Nanobody design against Staphylococcus VraC

The site on the Staphylococcus protein VraC mixes aromatic and aliphatic side chains with hydroxyl and basic groups, spread over helices, strands and a loop. A nanobody has to cover the nonpolar surface while leaving the polar groups a partner or access to water.

Target sequence: MQYSSTDGTENKVVRFQSSCVASYKKLFDITQYDNDEVPPLYCAKLWGQFELFQQFRHSTITLSKTNIEQIAKLKVNEDYIAQMTMLSCKIIKQYKRYQFLLEIYKNNSKCISINQTFIKKVENDTNN

Starting nanobody: EVQLVESGGGLVQAGGSLRLSCVASGINVGLSMMAWYRQPPGNERDWVATIFFDTTFYADSVKGRFTVSRDNAKNTLYLQMNSLEPEDTATYYCWDVFGGIWGQGTLVTVSS

A model of the two together, with the target as the first chain:
């Protein structure tokens, strides 16, 4: 399928609930953040909330590479704007490699940028 | 509304196997961080295994014996339990880590 993508970007309002963040911290024995501070990797919950990502809901995909740039702390129970962009999709032998950029803003200021590489095994497609 | 329903528990002899299922609604297990916990009689809930996309994590006590997996088309989480020991006796729960939602649990009893 040829994709004319000048618009691979999606925005939504997001909020990190304190009870859920606390449970996540307990699960992974995370102690290096203040009680009201969201660990950067917790932002992984957002991948499944975007329509751009729903194409994977029935697929097996692998998290391959994560690059995080944090500029400001994220706080529980506050509203942020999350922006997701699909940067690329390439077929490499028997795999599709996707790069997604997740950026989180407060008052038009970037707090965090996450570049995530996902790998999906290309099922034996029927060749044309 | 998110719901998680566990099944597949029962009585099994030591050395035996069971497969637990957790059917989800209101979330996509393939896009969620899902975990298994267990609560031995009279004790607190202990973490067993976690799966997020293709990445899995296991408690040391079950590593090599238990396998967490999922069928995303059926929106179902699994726990394959092999080489069961009496110490594995517990109520097993599935957990939506990001959503903070527990299932109702399924009892596993391992007899010696």
């Amino acid at each position: 399928m040829q994709y004319s993508s000048t618009d691979g970007t999606e925005n939504k309002v997001v909020r990190f609930q304190s009870s859920c963040v606390a449970s996540y911290k307990k699960l992974f024995d995370i102690t290096q953040y203040d009680n009201d501070e969201v660990p950067p990797l917790y932002c992984a919950k957002l991948w499944g909330q975007f329509e751009l990502f729903q194409q994977f809901r029935h697929s097996t995909i692998t998290l391959s590479k994560t690059n995080i740039e944090q500029i400001a702390k994220l706080k529980v129970n506050e509203d942020y704007i999350a922006q997701m962009t699909m940067l690329s999709c390439k077929i490499i032998k028997q795999y599709k490699r996707y790069q997604f950029l997740l950026e989180i803003y407060k008052n038009n200021s970037k707090c965090i940028s996450i570049n995530q590489t996902f790998i999906k095994k290309v099922e034996n497609d029927t060749n044309n | 509304e998110v719901q998680l329903v566990e099944s597949g528990g029962g009585l099994v002899q030591a050395g035996g196997s069971l497969r637990l299922s957790c059917v989800a609604s209101g979330i996509n297990v393939g896009l969620s961080m899902m975990a298994w916990y267990r609560q031995p009689p009279g004790n607190e809930r202990d973490w067993v295994a976690t799966i997020f996309f293709d990445t899995t994590f296991y408690a040391d006590s079950v590593k090599g014996r238990f396998t967490v997996s999922r069928d995303n088309a059926k929106n179902t989480l699994y726990l394959q339990m092999n080489s069961l020991e009496p110490e594995d006796t517990a109520t097993y729960y599935c957990w939506d880590v990001f959503g903070g939602i527990w299932g109702q649990g399924t009892l596993v009893t391992v007899s010696s």

Every structure and binding outcome here is computed, not measured. Numbering is sequential along each chain and follows no antibody scheme. All mutations are in the binder, and each candidate is built from and compared with the best design so far.

The first candidate is D54A, in CDR2. Binder D54 rests against target T62, hydrogen-bonds to it, and forms a backbone-to-backbone hydrogen bond with target I61. The thing to know about D54A is that it weakens the predicted interaction, so it is dropped. Alanine keeps the backbone bond and the packing, which points to the lost hydrogen bond with T62 as the likely cost.

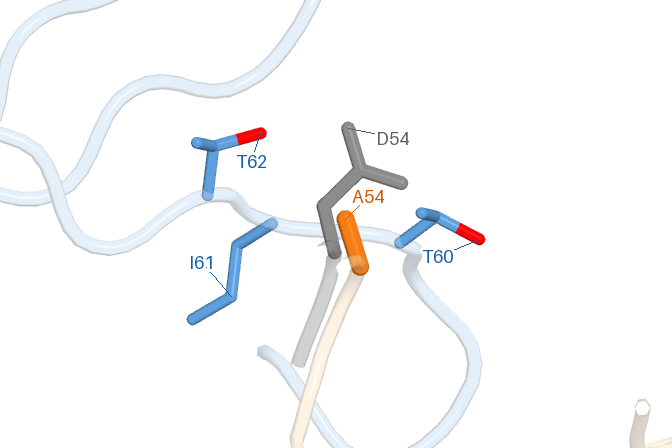
D54A, with the old side chain in gray, the new one in orange, and target T60, I61 and T62 in blue. Here and below, any dashes link polar atoms that lie close in one sampled model; the text counts only contacts that most of the models share.

F98Y adds a hydroxyl to the CDR3 ring that lies against target Y24, Y42, A44 and K45. For this variant, predicted affinity declines sharply. No reliable bound structure emerges, so new contacts cannot be read. The site may lack room or a partner for the hydroxyl.

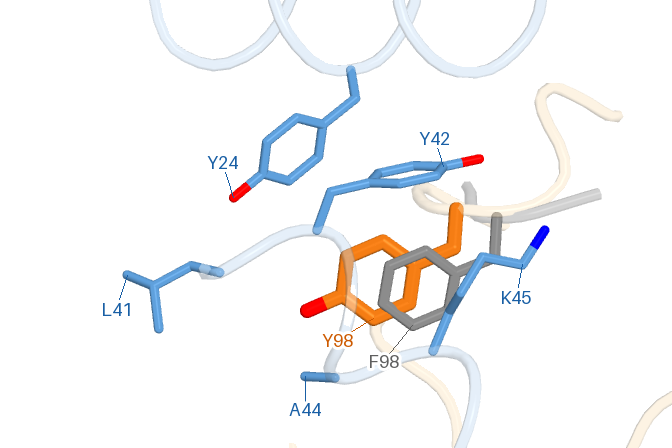
F98Y with target Y24, L41, Y42, A44 and K45.

F98L replaces the same ring with a branched aliphatic side chain. Engineered into the starting design, it greatly loosens modelled binding. The nanobody's placement becomes uncertain, suggesting that hydrophobicity alone cannot stand in for a flat ring.

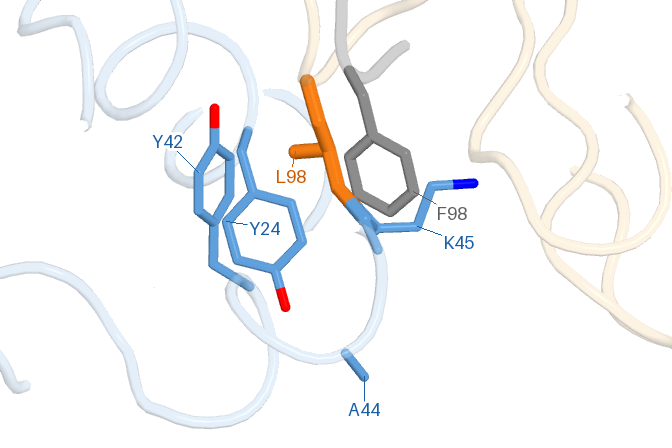
F98L with target Y24, Y42, A44 and K45.

F98M offers that patch, around target Y42 and A44, a flexible thioether. The predicted interaction is much weaker, with no dependable geometry. Methionine can adapt its shape, but probably cannot reproduce the broad, rigid face of phenylalanine.

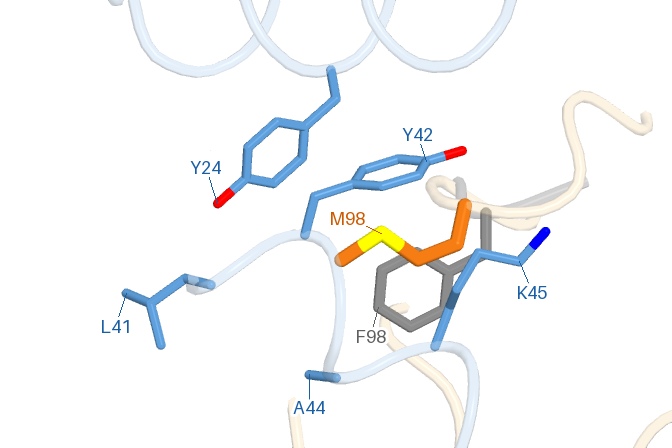
F98M with target Y24, L41, Y42, A44 and K45.

M33T changes a CDR1 residue that touches the rings of target Y24 and F28. Computed affinity falls steeply, and the complex is poorly defined. Threonine is shorter and more polar, and may not reach those rings.

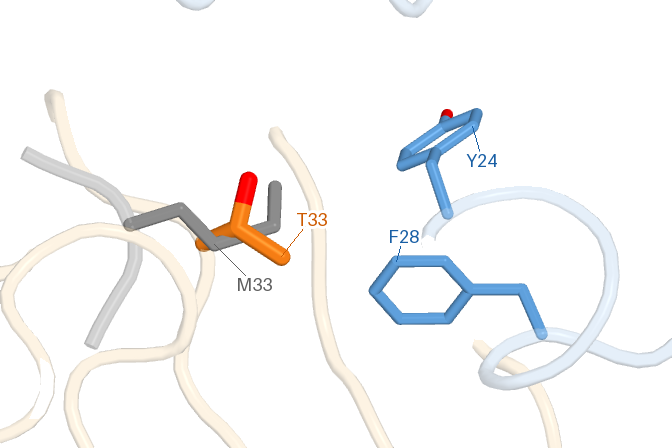
M33T beside target Y24 and F28.

F52M removes a CDR2 ring that contacts target A44 and L63. Built into the starting design, it loosens predicted binding considerably and leaves the docking unresolved. A rigid ring may bridge these two nonpolar residues better than a flexible chain does.

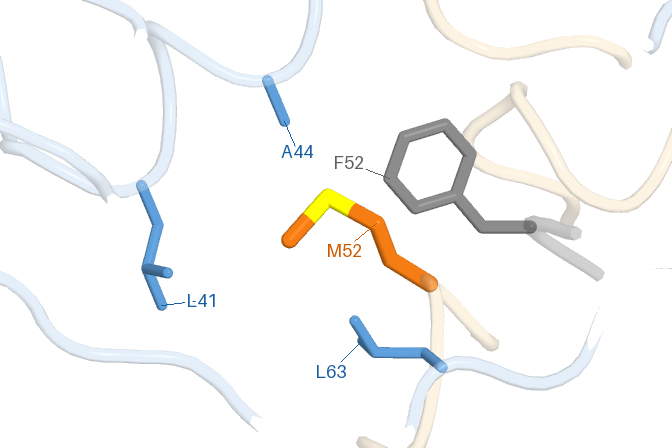
F52M with target L41, A44 and L63.

F98D puts a carboxylate where the CDR3 ring meets target Y24, Y42, A44 and K45. This greatly weakens the modelled interaction, and no trustworthy pose remains. Despite the nearby lysine, losing the ring and desolvating a charge probably cost more than any attraction repays.

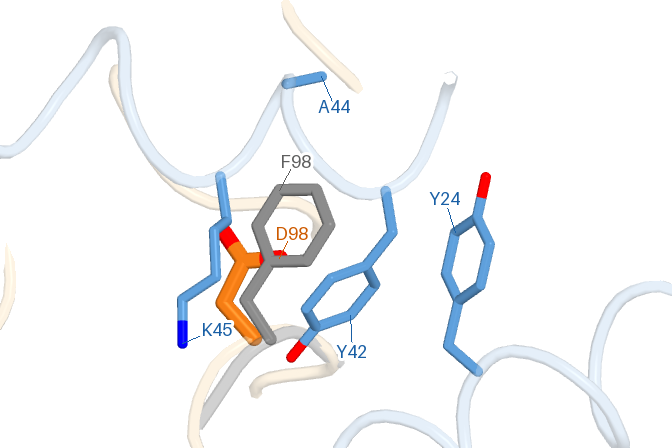
F98D laid onto the earlier design's pose, with target Y24, Y42, A44 and K45.

L31G deletes a CDR1 side chain that sits against target G48, F53, F56 and R57. For this variant, expected affinity drops a long way, and the binding mode is unclear. Glycine likely leaves nonpolar surface uncovered and may also make the loop more mobile.

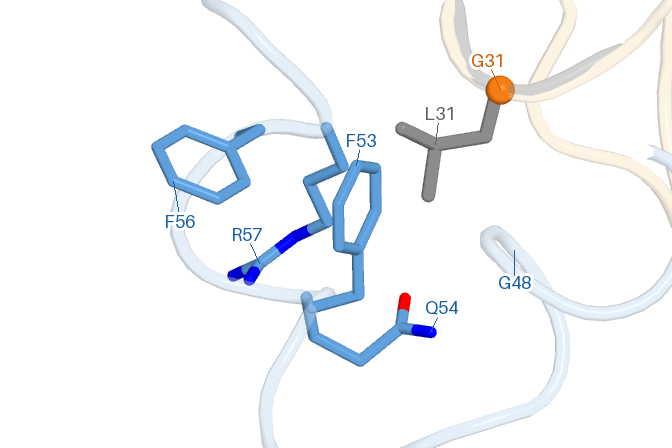
L31G laid onto the earlier design's pose, with target G48, F53, Q54, F56 and R57.

F98E exchanges the ring next to target K45 for an acid with more reach than aspartate. Placed in the starting design, it makes predicted binding far looser. There is no convincing complex in which to look for a salt bridge, and the extra length apparently does not make up for the ring.

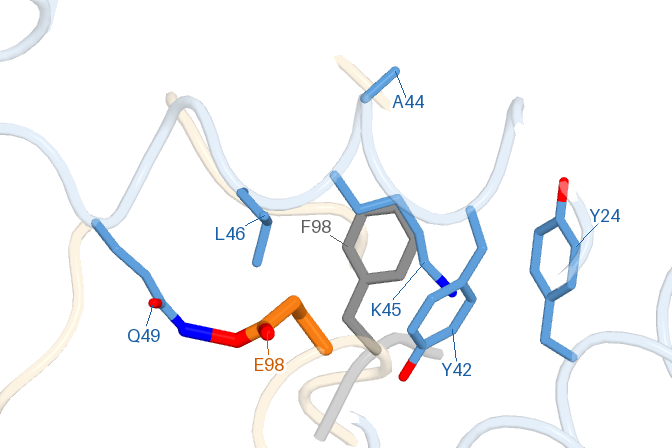
F98E with target Y24, Y42, A44, K45, L46 and Q49.

L31F enlarges the CDR1 leucine that contacts target G48, F53, F56 and R57. It strengthens the predicted interaction, and this candidate becomes the best design so far. Binder F31 touches the same residues, while binder N28 stops packing against target R57. The ring plausibly fills the space more fully, between a glycine that leaves room and phenylalanines that offer aromatic contact.

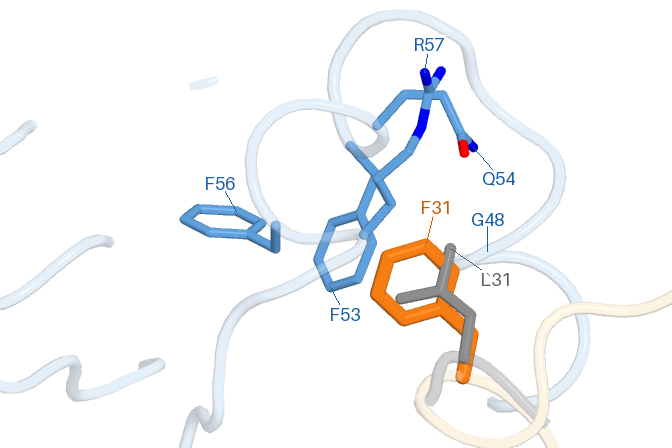
L31F with target G48, F53, Q54, F56 and R57.

V97L, on the L31F background, lengthens a CDR3 side chain touching target Y24 and L27. For this variant, modelled affinity declines sharply. Leucine keeps both contacts, but neighbouring binder F98 loses its packing with target Y24 and its backbone hydrogen bond to target Y42. The extra bulk may shift the loop, though those losses need not be the cause of the decline.

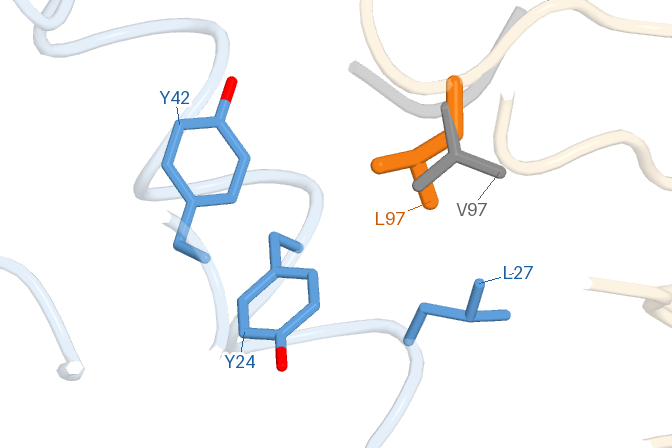
V97L with target Y24, L27 and Y42.

G100I adds a branched side chain where CDR3 only grazes target C20. Engineered into the L31F design, it greatly loosens predicted binding. Isoleucine does pack against C20, so the contacts do not explain the result. The loop may need a backbone conformation that glycine adopts more easily.

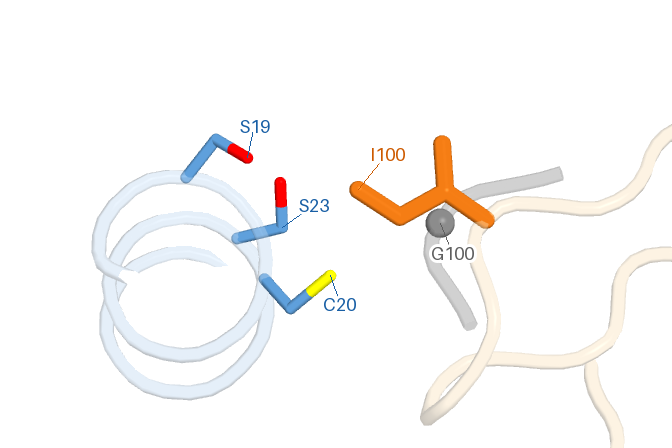
G100I with target S19, C20 and S23.

F31T trades the ring against target G48, F53, F56 and R57 for a small, hydroxyl-bearing side chain. The computed interaction is much weaker, and the nanobody has no well-defined position. Threonine probably supplies too little nonpolar surface.

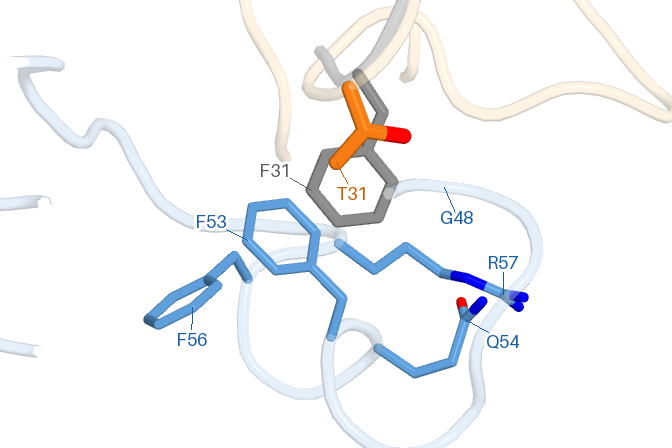
F31T with target G48, F53, Q54, F56 and R57.

F31N puts an amide in place of that same CDR1 ring. Predicted affinity falls heavily, with no reliable structure to inspect. An amide is likely a poor neighbour for the target's phenylalanines, since it covers less of them and needs hydrogen-bond partners.

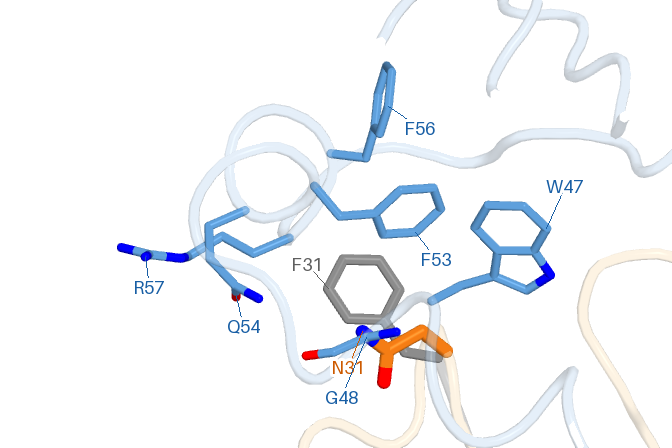
F31N laid onto the earlier design's pose, with target W47, G48, F53, Q54, F56 and R57.

F53L changes the binder's own F53, a CDR2 residue nestled against target F53, I61, L63 and F118. Introduced into the best design so far, it loosens modelled binding severely, and the arrangement of the chains becomes doubtful. This hydrophobic cluster seems to need the size or aromatic face that leucine lacks.

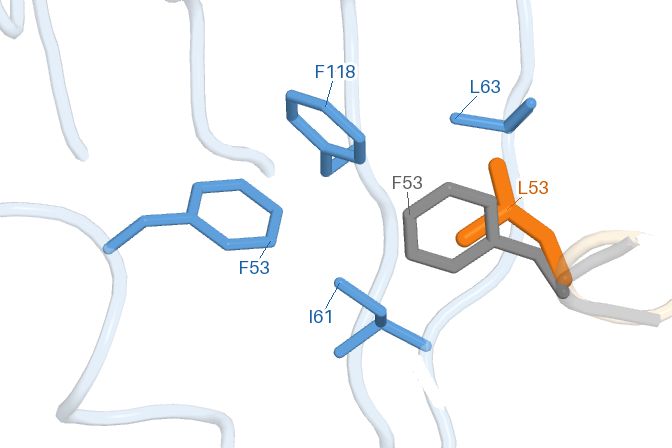
Binder F53L laid onto the earlier design's pose, with target F53, I61, L63 and F118.

F98D is now made on the L31F background, where binder F98 contacts target Y24, Y42, A44 and K45 and has a backbone hydrogen bond to Y42. It again greatly weakens the predicted interaction and yields no credible pose. The gain in CDR1 apparently cannot offset swapping this ring for a charge.

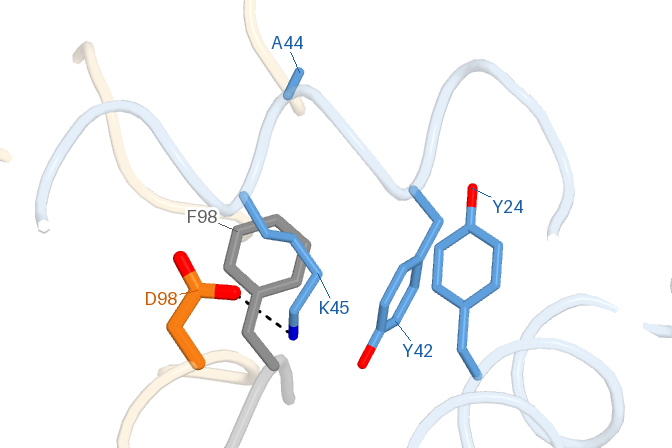
F98D with target Y24, Y42, A44 and K45.

F31D places an acid where the CDR1 ring meets target R57, along with G48, F53 and F56. For this variant, expected affinity drops steeply, and the bound geometry is unsettled. As with glycine, threonine and asparagine, the likely problem is lost hydrophobic bulk, which a charge near the arginine does not replace.

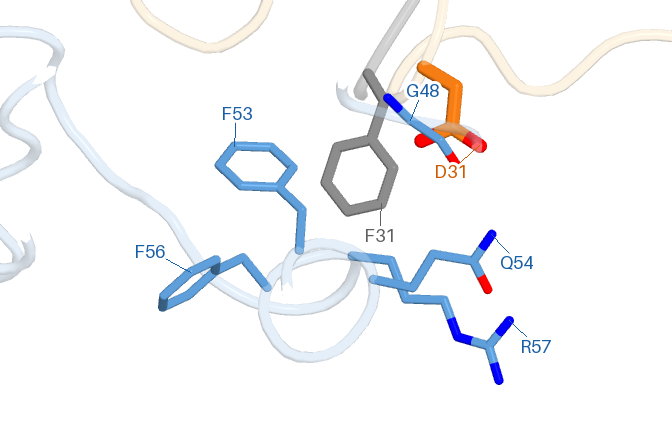
F31D with target G48, F53, Q54, F56 and R57.

G99S adds a small polar side chain at a CDR3 position in faint contact with target C20. Engineered into the L31F design, it tightens predicted binding and is kept. Serine still only brushes C20, and binder F98 loses its packing with target Y24 and its backbone hydrogen bond to target Y42. V97L shows the same losses with the opposite outcome, so these contacts do not explain the gain. Serine may restrict the loop in a useful way.

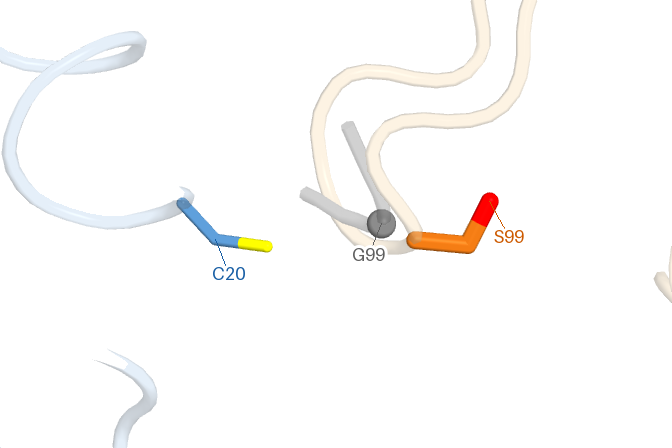
G99S beside target C20.

The best design overall is L31F/G99S, which is predicted to bind far better than the starting nanobody and has a confidently modelled interface.

Final sequence: EVQLVESGGGLVQAGGSLRLSCVASGINVGFSMMAWYRQPPGNERDWVATIFFDTTFYADSVKGRFTVSRDNAKNTLYLQMNSLEPEDTATYYCWDVFSGIWGQGTLVTVSS

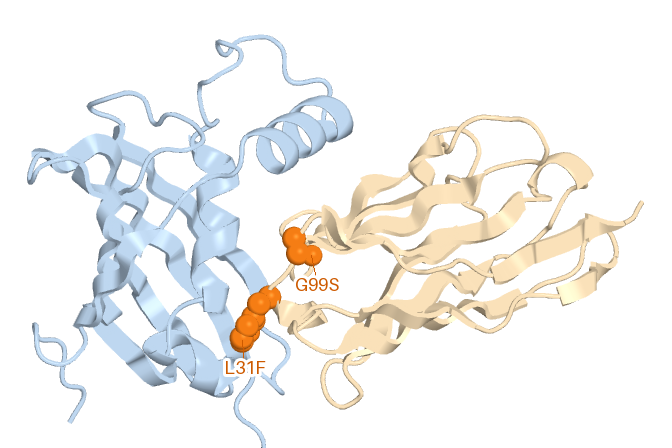
The whole final complex, with VraC in pale blue, the nanobody in pale orange, and the side chains changed by L31F/G99S as orange spheres.

Against VraC, the predictions favor a binder that presents phenylalanine from all three CDRs. Binder F31 covers target G48, F53, F56 and R57, and does better there than leucine. Binder F52 spans target A44 and L63, binder F53 meets target F53, I61, L63 and F118, and binder F98 lies on target Y42, A44 and K45, with a backbone hydrogen bond to K45. Position 98 appears particularly selective, since even tyrosine, leucine and methionine fare much worse.

Around these rings, the predictions favor methionine at binder position 33 against target Y24 and F28, and an aspartate at 54 that can hydrogen-bond to target T62. In CDR3 they prefer compact residues: valine at 97, serine at 99 and glycine at 100. Binder N28, W47, F57, N72 and W95 also contact the target in the final model, but their preferences are untested. The predictions argue against small or polar residues at 31, nonaromatic replacements for the rings, added bulk at 97 or 100, and giving up a ring for an acid beside target K45 or R57.